Nanobody design against a DUF1289 protein

The target was a DUF1289 domain-containing protein from Gammaproteobacteria, and the sequence used may represent just one domain of it. The site was largely helical and mixed hydrophobic side chains with charged and polar ones.

Target sequence: MKPNATTAMEQLIEEVRFTIPFELPVSDLCSGICNGCSKKLIDFLDIEIGDWEQRLQQGEKPGLGDIEKLAKTSRKIYRVLQKNKLV

Starting nanobody (VHH): QVQLVESGGGSVQAGGSLRLSCAASGSTLFLPAMGWFRQAPGKEREGVAALNVDDGSTYYADSVKGRFTVSLDNAKNTVYLQMNSLKPEDTALYYCAATKRTGDGYLSPALYDYWGQGTQVTVSA

Computed backbone of the complex, before any changes:
């Protein structure tokens, strides 16, 4: 049975949505001396994931490079949130 | 909930090669490091090779540098250990490990939270 890239992307998106705090209020994201970096990063990731969700529903098949790129971006954003104590 | 399953162990003559695989499942996306460890009879578990998932940096024990290569396939959540120029002293039970923690000491067993059951590698003279 060959690997299912669509399933791999869906699982990646699911883990990101479970782990990244997309629902935090703006006051928690921009408190103190903050130039809005965490909010911008979370909003960017939300848009990227939403785009992939729609493309998958329309039948588009992701490549292994697409999966790797989204995983890498998600990890980078997670580490910034971790440093900012948001996760 | 991270599960690690090793495969690829076996018996080989000195000078031969083996490739170990470690399939990771569960909540693996944000794990900062994975590595390979080994334990020979009567010895303590020791770090063999490790990989920092965030930047791709690799770390090797002096005894295996130039002979072993660790790599990661993100799409399959699988870590590999390519072992070349095997010696009888490489005989051991090989474990895959992963950690949720950031820190130093990627070859230290104390850093790692998740462990596989191990796969045996036997190198005959």

Residues are numbered sequentially along each chain, without an antibody numbering scheme. The site comprised target L12, E15, V16, T19, A71, S74, R75, Y78, R79, Q82 and K83 in helices, and I20 in a loop. All structures and effects on binding described here came from computation, not from experiment. Each candidate carried replacements in the nanobody and was compared with the reference, the best design up to that point, beginning with the starting sequence.

The first candidate, D54S, changed a CDR2 aspartate that formed a salt bridge with target R79. It was predicted to weaken binding. No reliable pose emerged, plausibly because a short, neutral serine could not supply the charge pairing.

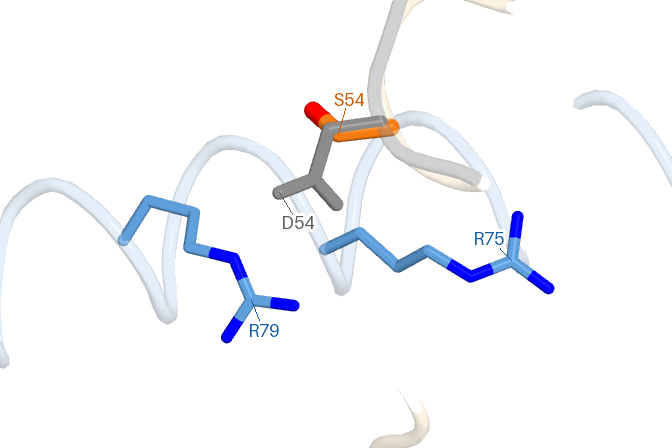
D54S overlaid on the reference pose near target R75 and R79, with the old side chain in gray, the new one in orange and target residues in blue. These views use one predicted model apiece and draw its polar contacts as dashes; some don't hold up in repeat predictions, and the text doesn't count them.

F30S+L31E altered neighbors in CDR1. F30 lay against target T19, S74, R75 and Y78 and hydrogen-bonded to R79 through its backbone, while L31 only grazed R79. The pair was expected to give a weaker binder, and its placement on the target was uncertain. Losing the aromatic ring was a likely cause, although the two effects could not be separated.

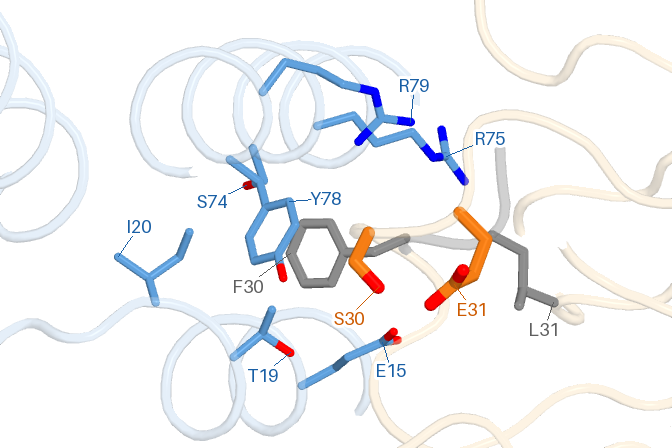
F30S+L31E with target E15, T19, I20, S74, R75, Y78 and R79.

G26A added a methyl group to a CDR1 glycine that had marginal contact with target E15. Predicted binding weakened, and the complex could not be modelled with confidence. The loop may have needed a backbone conformation that glycine adopts most easily.

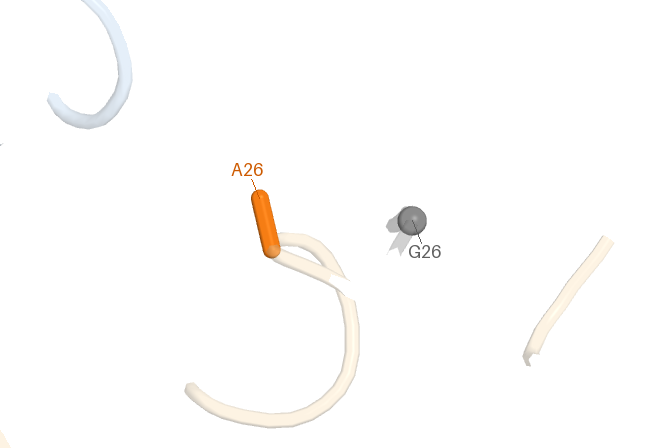
G26A overlaid on the reference pose, with no target residue close enough to draw.

L31Q put a polar amide in place of the leucine that brushed target R79. This candidate was expected to be a weaker binder and had no dependable pose. So light a contact did not explain the loss, which may have reflected a role for leucine in supporting the loop.

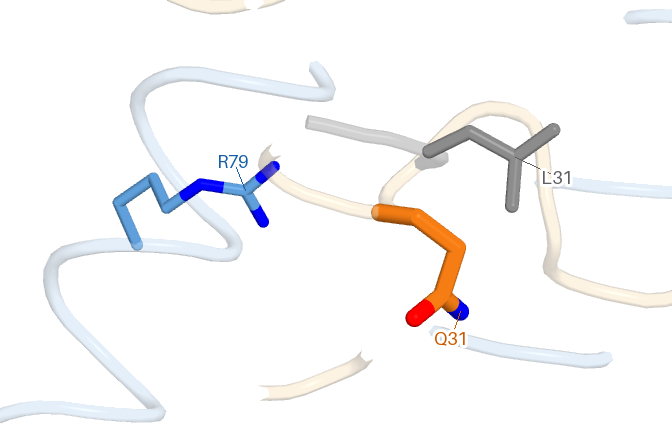
L31Q beside target R79.

D54N replaced the aspartate paired with target R79 by its amide counterpart. The prediction was for weaker binding, again without a trustworthy pose. Asparagine preserves size and hydrogen-bonding ability, so the missing negative charge was the likeliest reason.

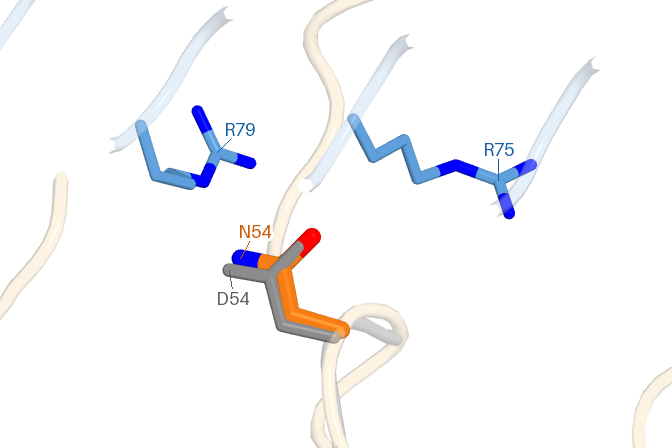
D54N overlaid on the reference pose near target R75 and R79.

T102L changed a CDR3 threonine that had no consistent contact with the target. It was predicted to strengthen binding greatly and became the reference. The leucine packed against target Q82. In CDR1, L31 gained a backbone hydrogen bond to target R79 and P32 packed against that arginine, while L29 lost its backbone bond to target R75. The longer hydrophobic side chain probably reached surface that threonine could not, giving the nanobody an additional anchor.

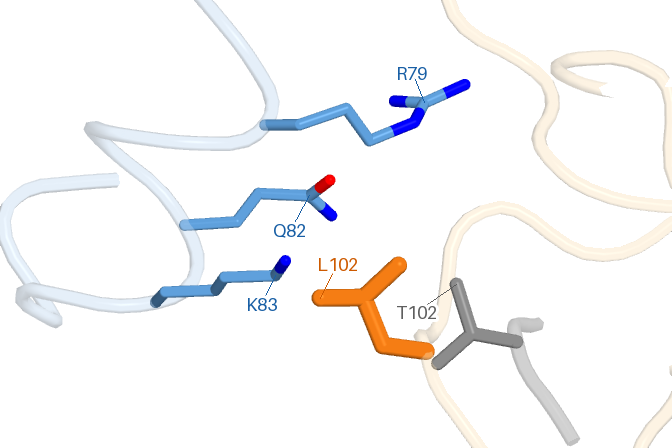
T102L with target R79, Q82 and K83.

L29I exchanged a CDR1 leucine for its isomer. L29 rested on target L12, E15 and A71, with a backbone hydrogen bond to E15. A weaker binder was expected. Isoleucine still touched L12 and E15 but lost both A71 and the hydrogen bond, suggesting that branching next to the backbone fitted this spot poorly.

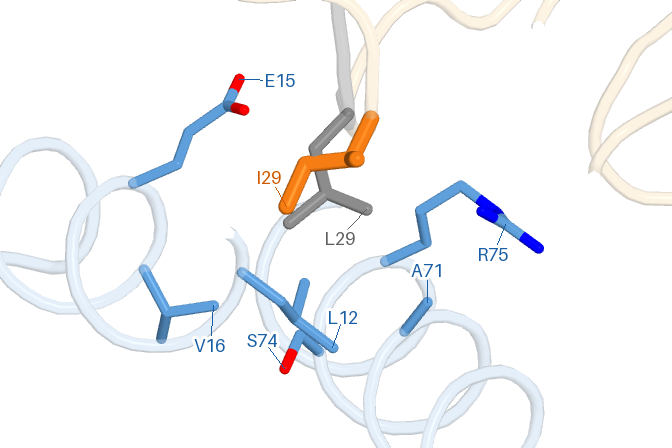
L29I with target L12, E15, V16, A71, S74 and R75.

P32T+V53T changed the CDR1 proline lying against target R79 and a CDR2 valine that had no stable target contact in the reference. Together they were predicted to strengthen binding, and both were carried forward. T32 still packed against R79, and T53 made no lasting contact. Nanobody L29 gained packing with target R75, while D54 lost packing with R79 but kept its salt bridge. The loops may have settled differently, but neither replacement could be credited alone.

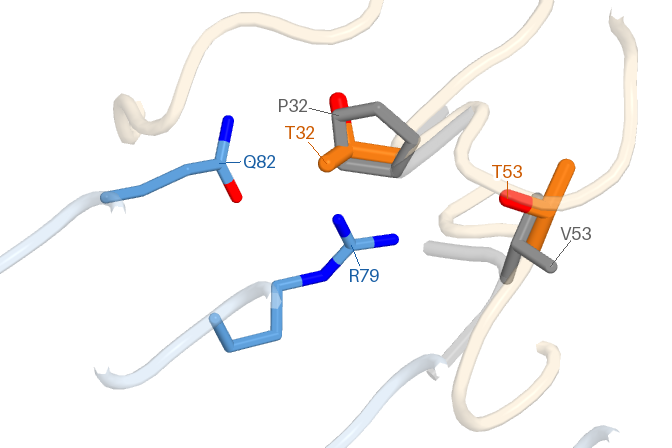
P32T+V53T with target R79 and Q82.

D54Q placed a longer, neutral side chain at the salt bridge to target R79. It was expected to be a much weaker binder. Glutamine formed only a hydrogen bond to R79, while nanobody F30 lost contact with target I20 and T32 lost contact with R79. As with serine and asparagine, polarity apparently could not substitute for charge.

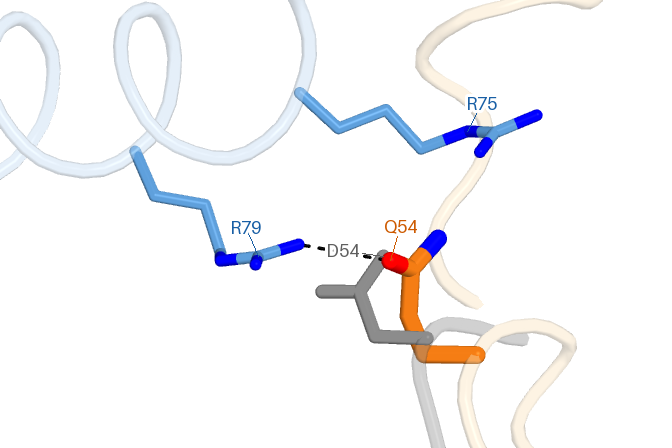
D54Q with target R75 and R79.

G26S introduced a small polar side chain at the glycine on the fringe of target E15. This was predicted to weaken binding. Serine found no regular partner, and although nanobody F30 gained packing with E15, both T28 and L29 lost their backbone hydrogen bonds to it. Taken with G26A, this suggested that even a small side chain here disturbed CDR1.

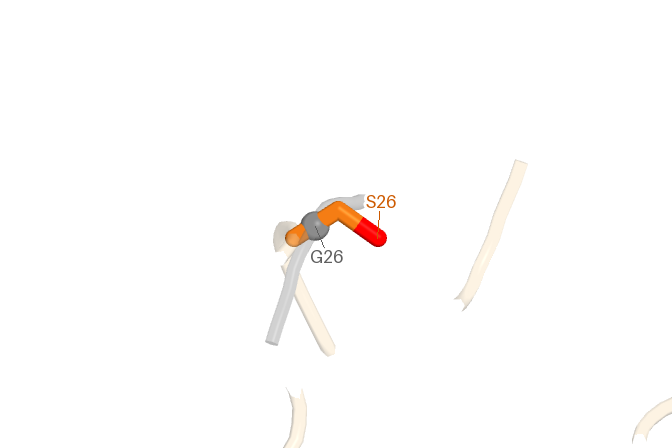
G26S, with no target residue near enough to be shown.

L29K+L102H replaced two leucines. L29 contacted target L12, E15, A71 and R75 and bonded to E15 through its backbone, while L102 lay against target Q82 and K83. Predicted binding weakened sharply, and no convincing pose was found. Both hydrophobic contacts had been made more polar, with the lysine also bringing positive charge near R75, but their shares of the loss were unknown.

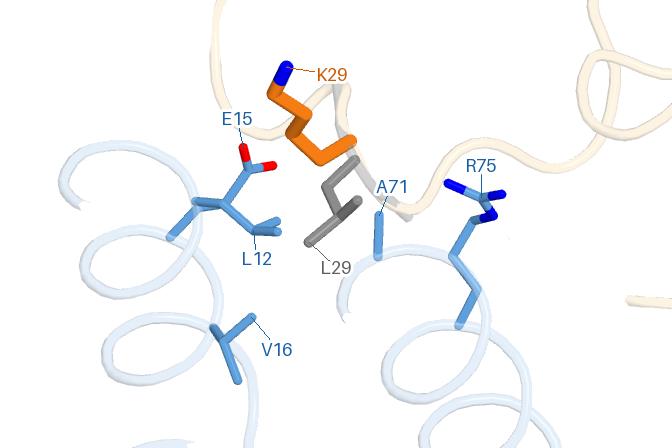
L29K from the L29K+L102H candidate, with target L12, E15, V16, A71 and R75.

L31A shortened a residue whose backbone now hydrogen-bonded to target R79. The candidate was expected to be a weaker binder. That bond survived, but the backbone bonds from nanobody T28 and L29 to target E15 disappeared. The leucine side chain may therefore have helped hold CDR1 in shape.

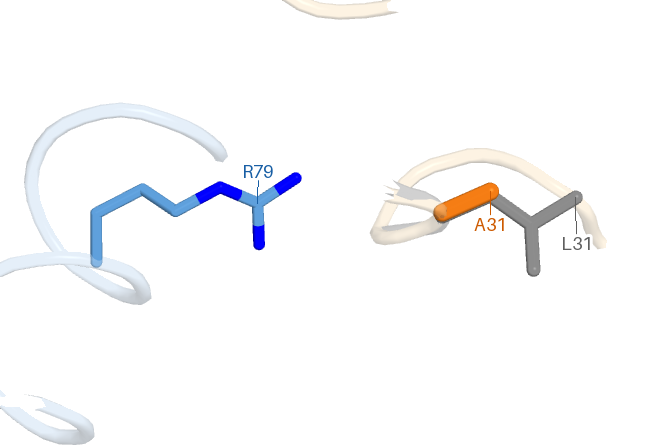
L31A beside target R79.

T28H+F30G changed a CDR1 threonine whose backbone bonded to target E15, along with the phenylalanine that covered target T19, I20, S74, R75 and Y78 and bonded to R79. A far weaker binder was expected, and the pose was unresolved. Glycine would remove the ring's packing and loosen the loop, though the histidine may also have contributed.

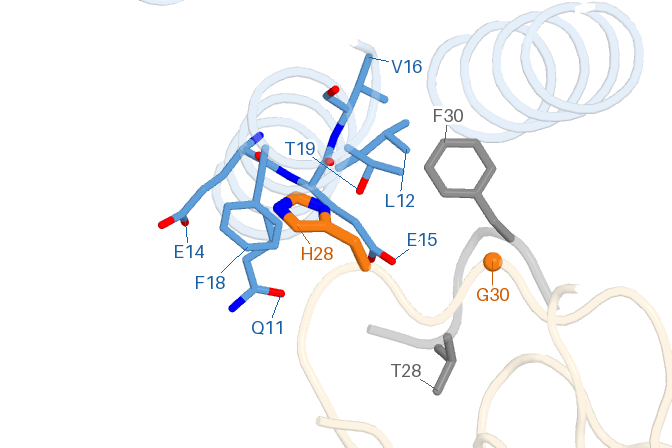
T28H+F30G overlaid on the reference pose, with target Q11, L12, E14, E15, V16, F18 and T19.

L29Y put an aromatic ring in place of the leucine seated against target L12, E15, A71 and R75. The replacement was predicted to weaken binding. Tyrosine kept the contacts with L12, E15 and A71 but traded packing on R75 for a backbone hydrogen bond, and nanobody F30 gained contact with E15. These shifts did not clearly explain the result, though the ring may have fitted less snugly than leucine.

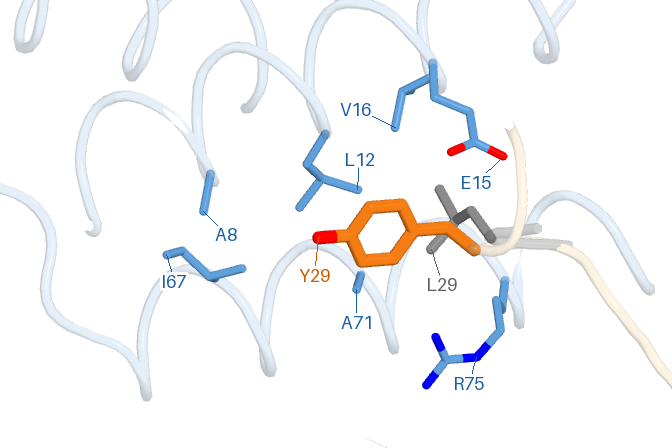
L29Y with target A8, L12, E15, V16, I67, A71 and R75.

L31F enlarged the leucine whose backbone bonded to target R79. Predicted binding was essentially unchanged, and the reference was kept. The backbone bond remained. Set beside the glutamine and alanine results, this suggested that the position needed hydrophobic bulk more than one exact shape.

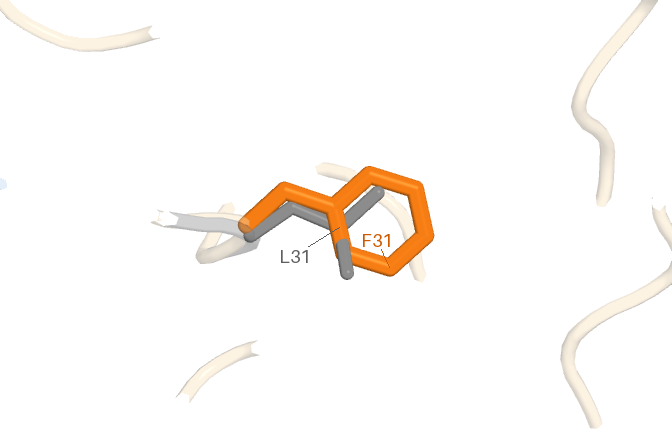
L31F, with no target residue within drawing range.

T32Y replaced the threonine that packed against target R79. This candidate was expected to be a stronger binder and became the reference. Tyrosine packed against the same arginine. Its ring may have offered a broader surface or a cation–π interaction, although the contacts did not establish either.

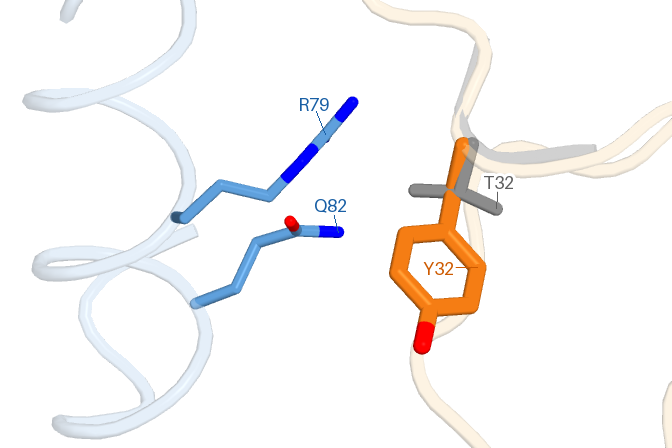
T32Y with target R79 and Q82.

T28S+D54S changed the threonine with a backbone bond to target E15 and the aspartate that by now formed salt bridges with both target R75 and R79. The combination was predicted to weaken binding substantially. S28 kept the backbone bond, whereas S54 scarcely reached R79. The lost salt bridges were the probable cause, in line with D54S alone, but an effect of T28S could not be excluded.

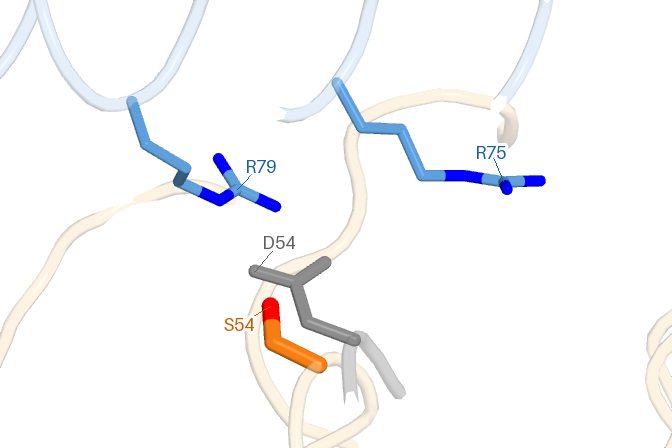
D54S from the T28S+D54S candidate, with target R75 and R79.

The best design overall differed from the start by P32Y+V53T+T102L. It was expected to be a much stronger binder than the starting nanobody, and its interface was modelled with confidence.

Final nanobody: QVQLVESGGGSVQAGGSLRLSCAASGSTLFLYAMGWFRQAPGKEREGVAALNTDDGSTYYADSVKGRFTVSLDNAKNTVYLQMNSLKPEDTALYYCAATKRLGDGYLSPALYDYWGQGTQVTVSA

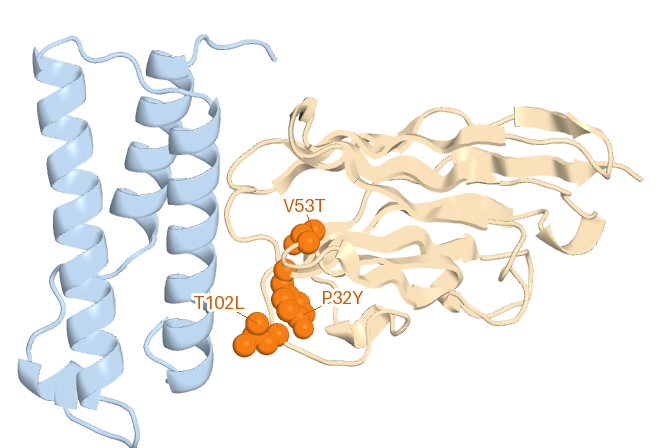
The final complex, with the target in pale blue, the nanobody in pale orange and side chains that differ from the start as orange spheres.

The predictions favored an interface built around CDR1. Nanobody L29 fitted against target L12, E15, A71 and R75, and the F30 ring spanned target V16, T19, I20, S74, R75 and Y78. Backbone hydrogen bonds ran from T28 and L29 to target E15, and from F30 and L31 to target R79. Glycine at position 26 and leucine or phenylalanine at 31 appeared to support this arrangement. The target's arginines favored the negative charge of D54 in CDR2, with the aromatic Y32 against R79. In CDR3, the hydrophobic L102 covered target Q82 and K83, and the K100 backbone bonded to Q82. T53 had no demonstrated role of its own.

The predictions argued against neutralizing D54, adding a side chain at G26, putting a small or polar residue at 31, or exchanging L29 for isoleucine or tyrosine. Removing the F30 ring and making L29 and L102 more polar were also disfavored, though those replacements were tested only in pairs.